A tyrosine stands on one of the target's helices, followed by an aspartate and, further along, a valine and a leucine. This stretch offers a binder an aromatic ring, a negative charge and nonpolar side chains close together. The target is a Double Cache domain-containing protein from a Desulfobacteraceae bacterium, and the sequence here may be just one of its domains. The binder is a nanobody of 125 residues.

Target sequence: MFVYNCNKEVMAAHINSKLVGMKLSEFIDKTGRYLSYDLCVEALKPKGGWAEYWWSKAGGTTPERKISYILKVQGQPYEVSAGIYNPSMTLKQLNDMLK

Starting nanobody: QVQLQESGGGLVQAGGSLRLSCAASGGNYRLYLAGWFRQAPGKEREFVAASFRSVGRTYYADSVRGRFTISRDNAKNTVYLEMNSLKPEDTAVYYCAASLSNPDDDDDPGGYEFWGQGTQVTVSS

Computed backbone of the complex, before any changes:
Amino acid sequence: MFVYNCNKEVMAAHINSKLVGMKLSEFIDKTGRYLSYDLCVEALKPKGGWAEYWWSKAGGTTPERKISYILKVQGQPYEVSAGIYNPSMTLKQLNDMLK
Amino acid sequence: QVQLQESGGGLVQAGGSLRLSCAASGGNYRLYLAGWFRQAPGKEREFVAASFRSVGRTYYADSVRGRFTISRDNAKNTVYLEMNSLKPEDTAVYYCAASLSNPDDDDDPGGYEFWGQGTQVTVSS
Repeated sequence: MFVYNCNKEVMAAHINSKLVGMKLSEFIDKTGRYLSYDLCVEALKPKGGWAEYWWSKAGGTTPERKISYILKVQGQPYEVSAGIYNPSMTLKQLNDMLK
Repeated sequence: QVQLQESGGGLVQAGGSLRLSCAASGGNYRLYLAGWFRQAPGKEREFVAASFRSVGRTYYADSVRGRFTISRDNAKNTVYLEMNSLKPEDTAVYYCAASLSNPDDDDDPGGYEFWGQGTQVTVSS
């Protein structure tokens, strides 16, 4: 679980404290995707949304497919996200469940 | 109080162009993350485009990529949606949404979310 401030384009909270304060432009996956900006776009949606990207697990060297849900915190300048490594669920399946 | 005001909607023939504007007013607030959404009758509101202030990155829905351009004028505190090659399926009410912050208030964390009232775009075949 991690927290962005999408308005200021920074990582606001993360279990890895070294990431806190980093600019969202610094989070690029193996395919060149700016994963944090994808998530911030999903956070504009009233019910939030899901994004996918490639990231390495702790202790791993090979990036794996991660899917993360993000939602705006009402009345606060933050977005909260959590994700799981999952090779098979499509974004369409996940976002259709938000209806 | 801070408000977002859309303008520029109207009736246009298929293949035509329109430019929407969304201006923030009512205080010393600046647009940071701004986006356009649209809602056709009987359908859910859908994402159209977004613009990030800091890095100048823009994002588009697949259905409008290559035809629509989001831009901004920071001096006027305004974000635009330039719509070209319009199709009847682009007919919808277009809404502006934005995160606003006061750059002159060091205690302001920013990120307040606001929505406009919407502007109608109708594309005739």

Every structure and every effect on binding described here comes from computer prediction, and none is measured. Residues are numbered sequentially along each chain, so nanobody positions do not follow an antibody numbering scheme. Each mutant is made from the parent, meaning the best design so far, and is compared with it. The first parent is the starting nanobody, which cannot be placed on the target with confidence.

## Mutant 1: F52I, R57E, G111Q

In the binder's CDR2, F52I trades a ring for a branched side chain and R57E reverses a charge, while G111Q adds a polar side chain to CDR3. None of the old residues has a known target partner. Together the edits are predicted to diminish binding. The mutant has no reliable placement either, so contacts cannot explain the loss, and the edits are dropped.

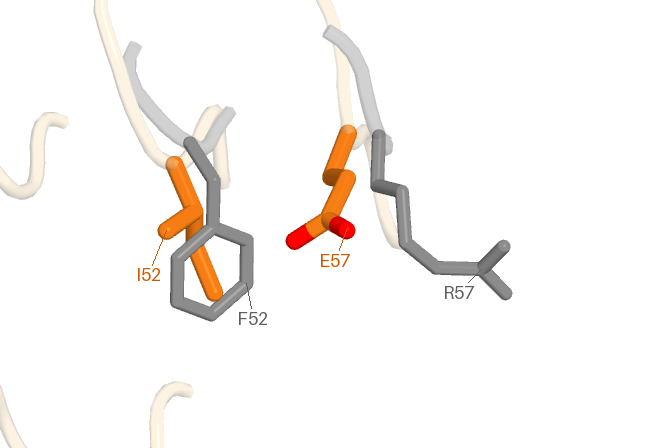
F52I and R57E, with the old binder laid onto the new pose and no target residue near enough to draw; close-ups show old side chains in gray, new ones in orange and target residues in blue. The close-ups each come from a single predicted structure, whose polar contacts are dashed; the text follows the consensus of the predictions, so the two can differ.

## Mutant 2: Y32I

Y32I replaces a CDR1 tyrosine, whose contacts are unknown, with a smaller residue that has neither ring nor hydroxyl. The modelled interaction gets weaker. The binder's position remains uncertain, so all this shows is that isoleucine here does not help the starting sequence by itself. The parent stays.

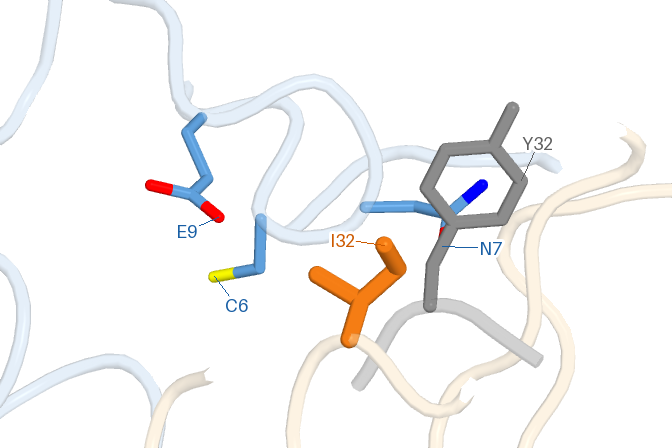
The binder's Y32I edit beside target residues C6, N7 and E9.

## Mutant 3: A50M, R57W, P109L

A50M and R57W put large nonpolar side chains into CDR2, and P109L removes a backbone-constraining proline from CDR3. No contacts can be assigned to the old residues. Predicted binding falls, and the set is discarded. The added hydrophobic bulk yields no dependable pose, and the cost cannot be traced to any one edit.

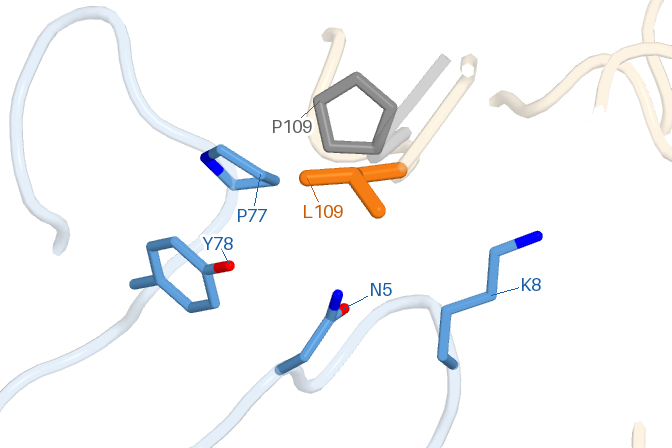
P109L with target residues N5, K8, P77 and Y78.

## Mutant 4: G111D

G111D puts a negative charge at a CDR3 glycine with no established partner. This edit is predicted to diminish binding and is not kept. Glycine allows backbone shapes that other residues adopt less easily, so the loop may need that freedom, but no trustworthy complex is available to check the idea.

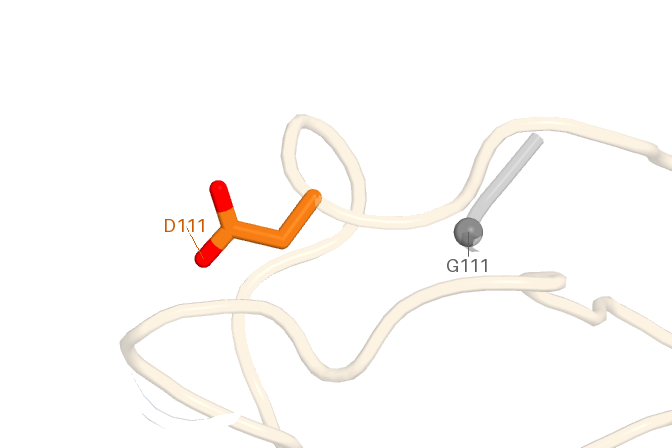
G111D, with the old binder laid onto the new pose and no target residue close enough to appear.

## Mutant 5: S101R

S101R turns a small CDR3 serine, also without known contacts, into a long, positively charged arginine. The modelled interaction is about as strong as before. The extra reach and charge do not settle the binder onto the target, and the parent keeps its serine.

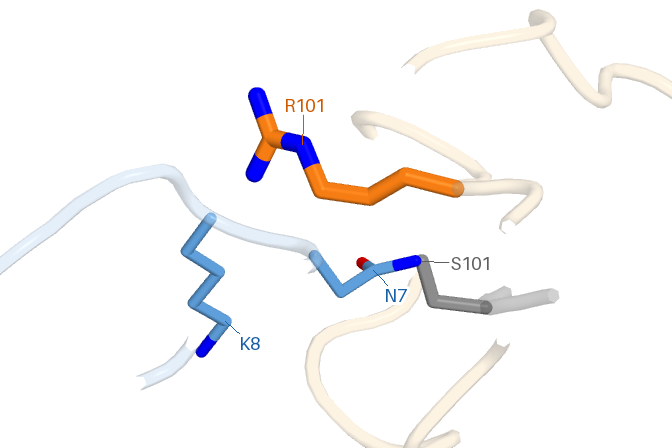
S101R alongside the target's N7 and K8.

## Mutant 6: F52L, P109M, G111F

F52L removes a ring from CDR2, while P109M and G111F replace two backbone-shaping residues of CDR3 with large hydrophobic ones. What the originals touch is unresolved. The modelled interaction weakens, and the placement is still unreliable. Every mutant that alters G111 so far has a lower predicted binding strength, which fits a need for glycine, although only G111D tests the position alone. These edits are left behind.

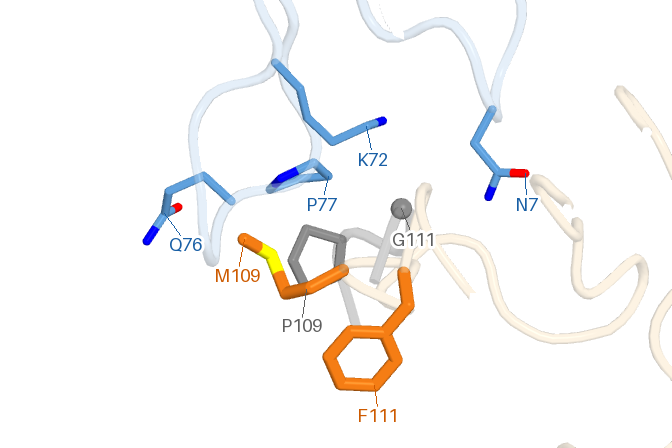
P109M and G111F with N7, K72, Q76 and P77 of the target.

## Mutant 7: Y32F, F52Y, L100V

These are conservative edits at residues with undetermined contacts. Y32F removes a hydroxyl from CDR1, F52Y adds one to CDR2, and L100V shortens a CDR3 side chain. The combination is predicted to diminish binding and is set aside. With no credible interface to inspect, the reason is unknown.

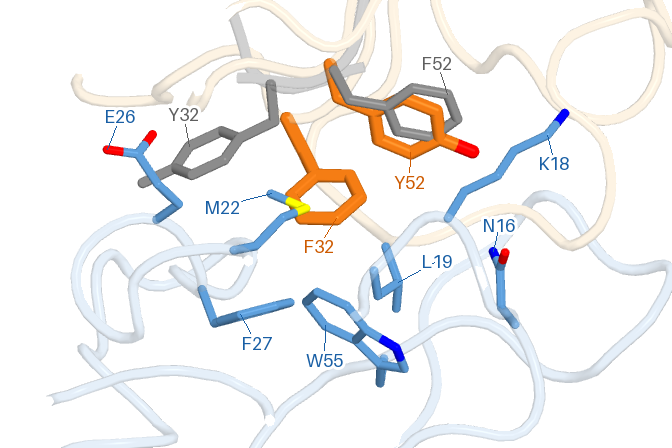
F52Y and Y32F, with the old binder laid onto the new pose, near target residues N16, K18, L19, M22, E26, F27 and W55.

## Mutant 8: F52W

F52W enlarges the ring at a CDR2 position that has no assigned partner in the parent. Predicted binding is essentially unchanged. Tryptophan appears to be tolerated, though that means little while the binder's location is in doubt. F52 is retained.

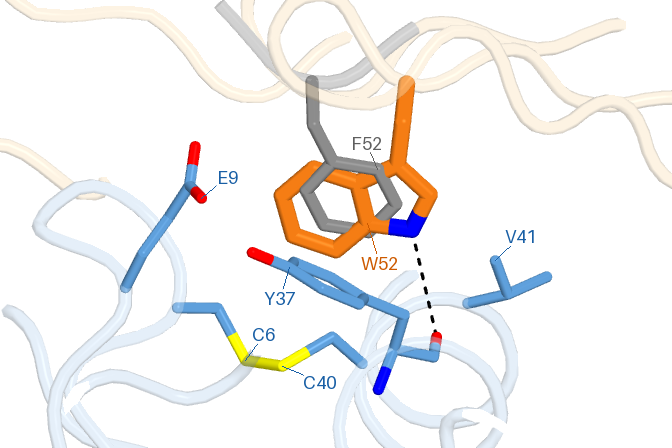
F52W among the target's C6, E9, Y37, C40 and V41.

## Mutant 9: R53K

R53K keeps a positive charge in CDR2 but exchanges arginine's flat guanidinium group for an amine. The arginine's contacts are unknown. The edit makes no appreciable difference to the modelled interaction. So similar a side chain may offer nothing new, and the pose stays unresolved. The parent is unchanged.

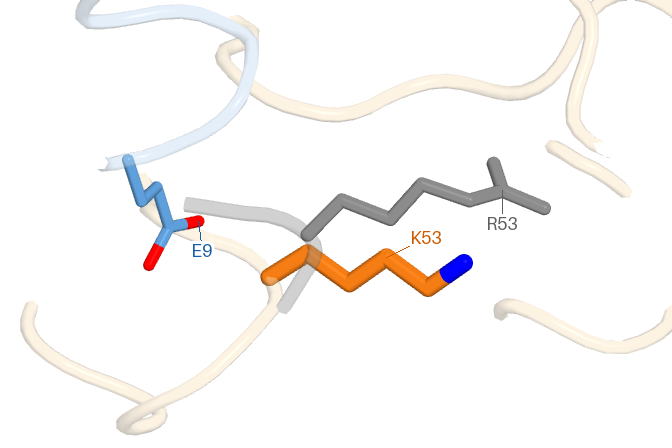
R53K and the target's E9.

## Mutant 10: Y32W, L33A, F52I

In CDR1, Y32W enlarges one side chain and L33A trims its neighbour, while F52I takes the ring out of CDR2. None of the three has a defined contact to begin with. The mutant is predicted to bind more weakly and is dropped. It too lacks a dependable position, leaving no structural explanation and no way to divide the effect among the edits.

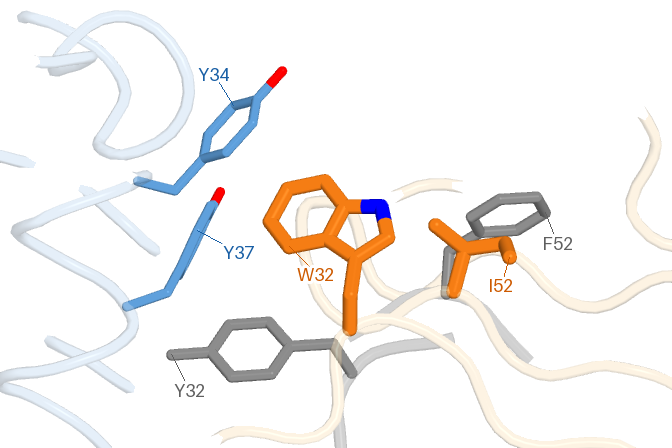
Y32W and F52I, with the old binder laid onto the new pose, next to target residues Y34 and Y37.

## Mutant 11: S99K

S99K places a long, positively charged side chain near the start of CDR3, where the serine has no known partner. The modelled interaction gets weaker. Lysine's charge may be unwelcome here, but that is a guess while the complex remains ill-defined. The starting nanobody continues as the parent.

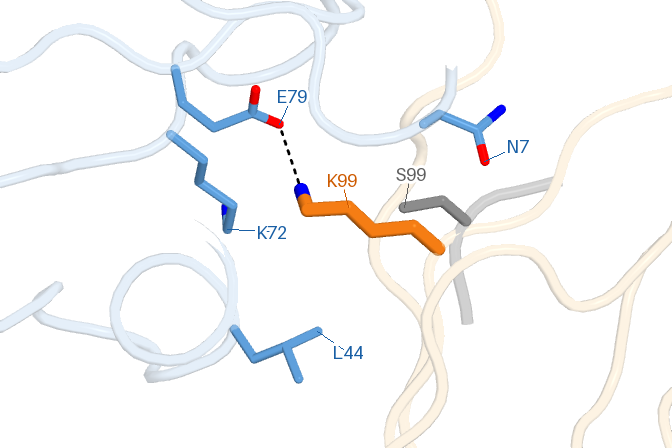
S99K with the target's N7, L44, K72 and E79.

## Mutant 12: Y32I, L100V, E113L

Y32I in CDR1 and L100V in CDR3 appear together, joined by E113L, which replaces a CDR3 glutamate with a nonpolar residue. The parent gives no usable contacts for any of them. This combination is predicted to boost binding greatly, and it becomes the new parent.

The binder now has a defined position. Its I32 rests against the target's N7, and its L113 lies against the target's L44 and K72, while V100 makes no consistent contact. Leucine can plausibly cover both the target's leucine and the hydrocarbon stem of the lysine, without the cost of burying a charge. E113L is a tempting explanation, since the other two edits have already appeared in mutants with weaker predicted binding. It is never tested alone, however, so the gain belongs to the set.

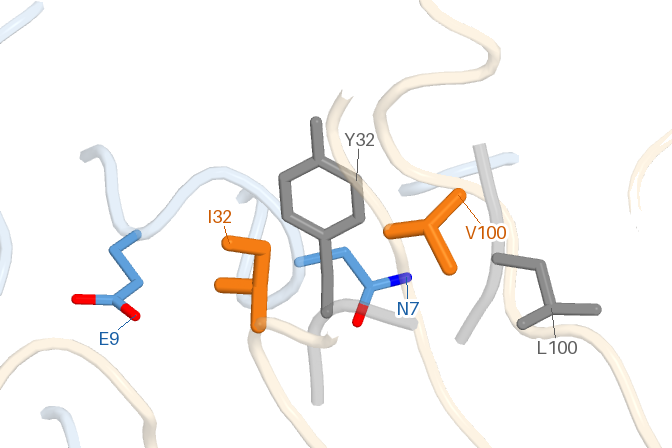
Y32I and L100V beside target residues N7 and E9.

## Mutant 13: I32S

I32S puts a small polar residue in place of the CDR1 isoleucine that leans on the target's N7. The edit is predicted to diminish binding.

S32 still touches N7 and even forms a hydrogen bond to its backbone, but elsewhere the binder's R57 loses contact with the target's Y37. The new bond apparently does not make up for the lost bulk and the altered fit of CDR2. Any advantage of isoleucine seems to depend on the rest of the binder, given that Y32I alone weakens the modelled interaction of the starting sequence. I32 stays.

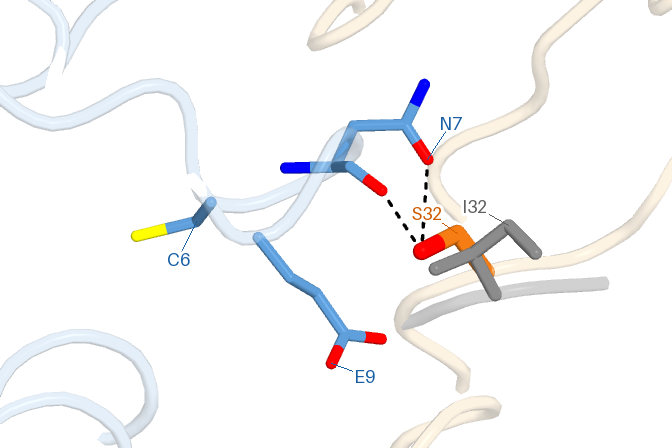
I32S with C6, N7 and E9 of the target.

## Mutant 14: R57G

R57G removes a CDR2 side chain that lies along the target's Y34 and Y37 and forms a salt bridge with its D38. Predicted binding drops.

G57 has no lasting contact with the target. More distant contacts go too: the binder's framework E44 loses its salt bridge to the target's K47, and the binder's Y112 parts from the target's Q76. Arginine suits this spot because it can lie against aromatic rings while pairing with an acid, and it probably helps hold the whole binder in position. The parent keeps R57.

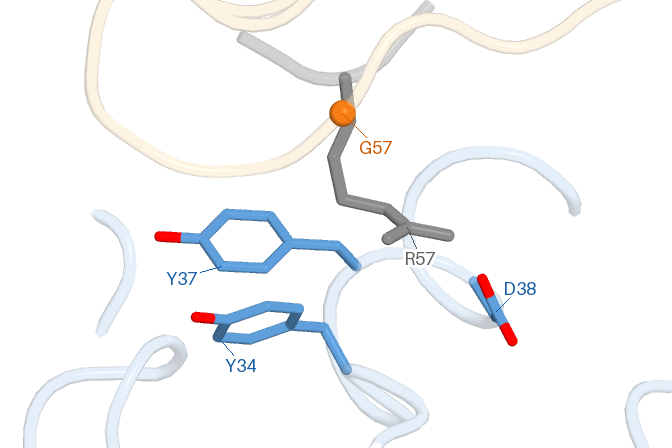
R57G next to the target's Y34, Y37 and D38.

## Mutant 15: A50S, R57Y, Y59F

All three edits fall in CDR2. A50S adds a hydroxyl to an alanine that touches the target's V41, and R57Y replaces the arginine that engages the target's Y34, Y37 and D38. Y59F removes the hydroxyl from a tyrosine that hydrogen-bonds to D38 and rests against both D38 and V41. The modelled interaction becomes weaker.

S50 only grazes the target's V41 and L44. Y57 keeps the contacts with the target's tyrosines, but offers D38 a hydrogen bond in place of a salt bridge, and F59 retains only V41. Poorer pairing with D38 is a likely cause, as is a polar group beside V41, though the edits cannot be separated. None is carried forward.

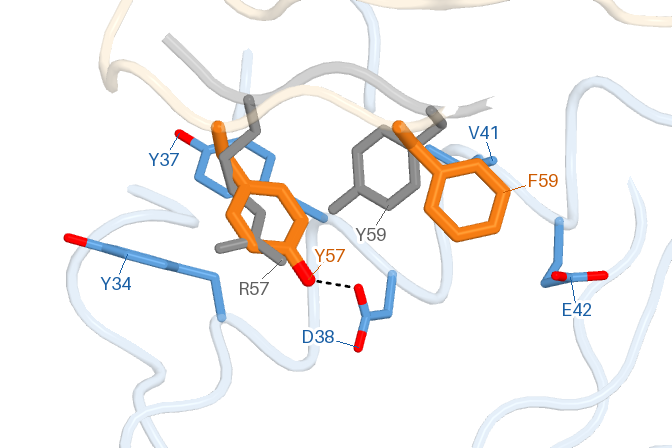
R57Y and Y59F with target residues Y34, Y37, D38, V41 and E42.

## Mutant 16: S99I

S99I puts a branched hydrophobic side chain at the CDR3 serine, which in this parent touches only the target's N7. The edit is predicted to boost binding by a large margin, and it is kept.

I99 holds on to N7 and also reaches the target's L44 and K72, the residues that the binder's L113 contacts. Elsewhere, the binder's L33 gains contact with the target's V41, and the backbone of its P109 forms a hydrogen bond to N7. Isoleucine probably fills space that serine leaves open and seats the neighbouring loops more closely. The weaker prediction for S99K fits a preference for uncharged bulk near L44 and K72, although that edit is made in a different parent.

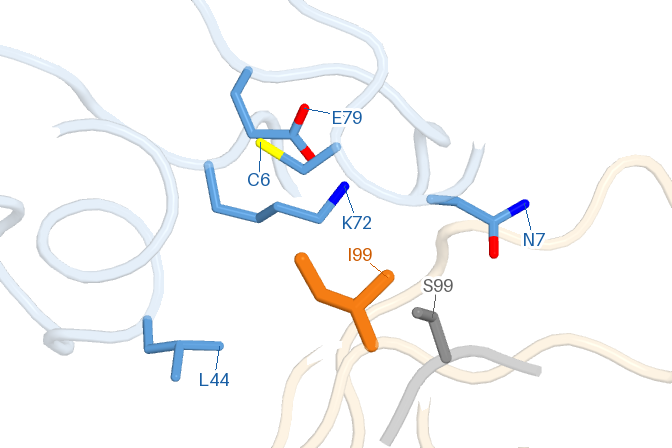
S99I among the target's C6, N7, L44, K72 and E79.

## The best design

Mutant 16 is the best design overall, carrying Y32I, S99I, L100V and E113L. It is predicted to bind far more strongly than the starting nanobody, and its interface is modelled with confidence.

Final nanobody: QVQLQESGGGLVQAGGSLRLSCAASGGNYRLILAGWFRQAPGKEREFVAASFRSVGRTYYADSVRGRFTISRDNAKNTVYLEMNSLKPEDTAVYYCAAIVSNPDDDDDPGGYLFWGQGTQVTVSS

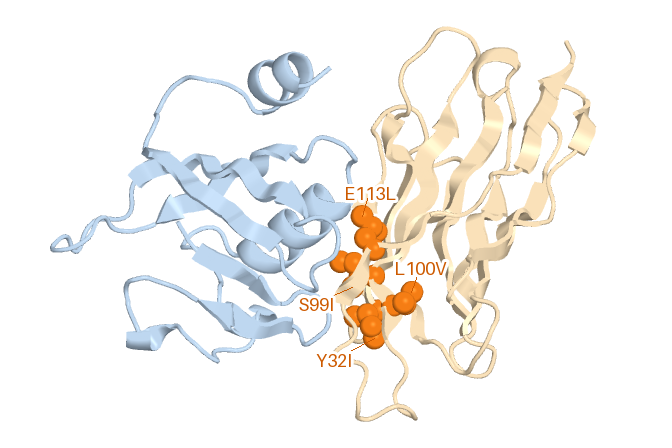
The whole final complex, with the target in pale blue, the binder in pale orange and the side chains that differ from the start as orange spheres.

## What the target wants

The predictions favor nonpolar cover for the target's helix at C40, V41 and L44. The binder supplies it through L33, A50, F52 and the framework residues F37 and F47. Aliphatic side chains at binder positions 99 and 113 extend that cover from the target's L44 to K72, and I99 has the clearest support because it is tested alone. Against the target's N7, isoleucine at binder position 32 is preferred to serine in the parent where the two are compared.

Around the target's Y34, Y37 and D38, the predictions favor arginine at binder position 57, which provides both packing and charge pairing, with Y59 adding hydrogen bonds to D38. At the edges of the modelled interface, the binder's S54 hydrogen-bonds to the target's E9 and its E44 pairs with K47, while its Y112 and W115 meet the target's loops at G75 to P77 and at P46. These edge residues are never edited, so their importance is untested.

The predictions argue against removing R57, putting lysine at position 99, or giving up packing at position 32 for a hydrogen bond. They also suggest caution with G111, whose backbone hydrogen-bonds to the target's K72, and with sets of edits that reduce pairing with D38. Results from mutants that cannot be placed reliably are the weakest guide, since an edit that lowers predicted binding alone can still belong to a favored combination.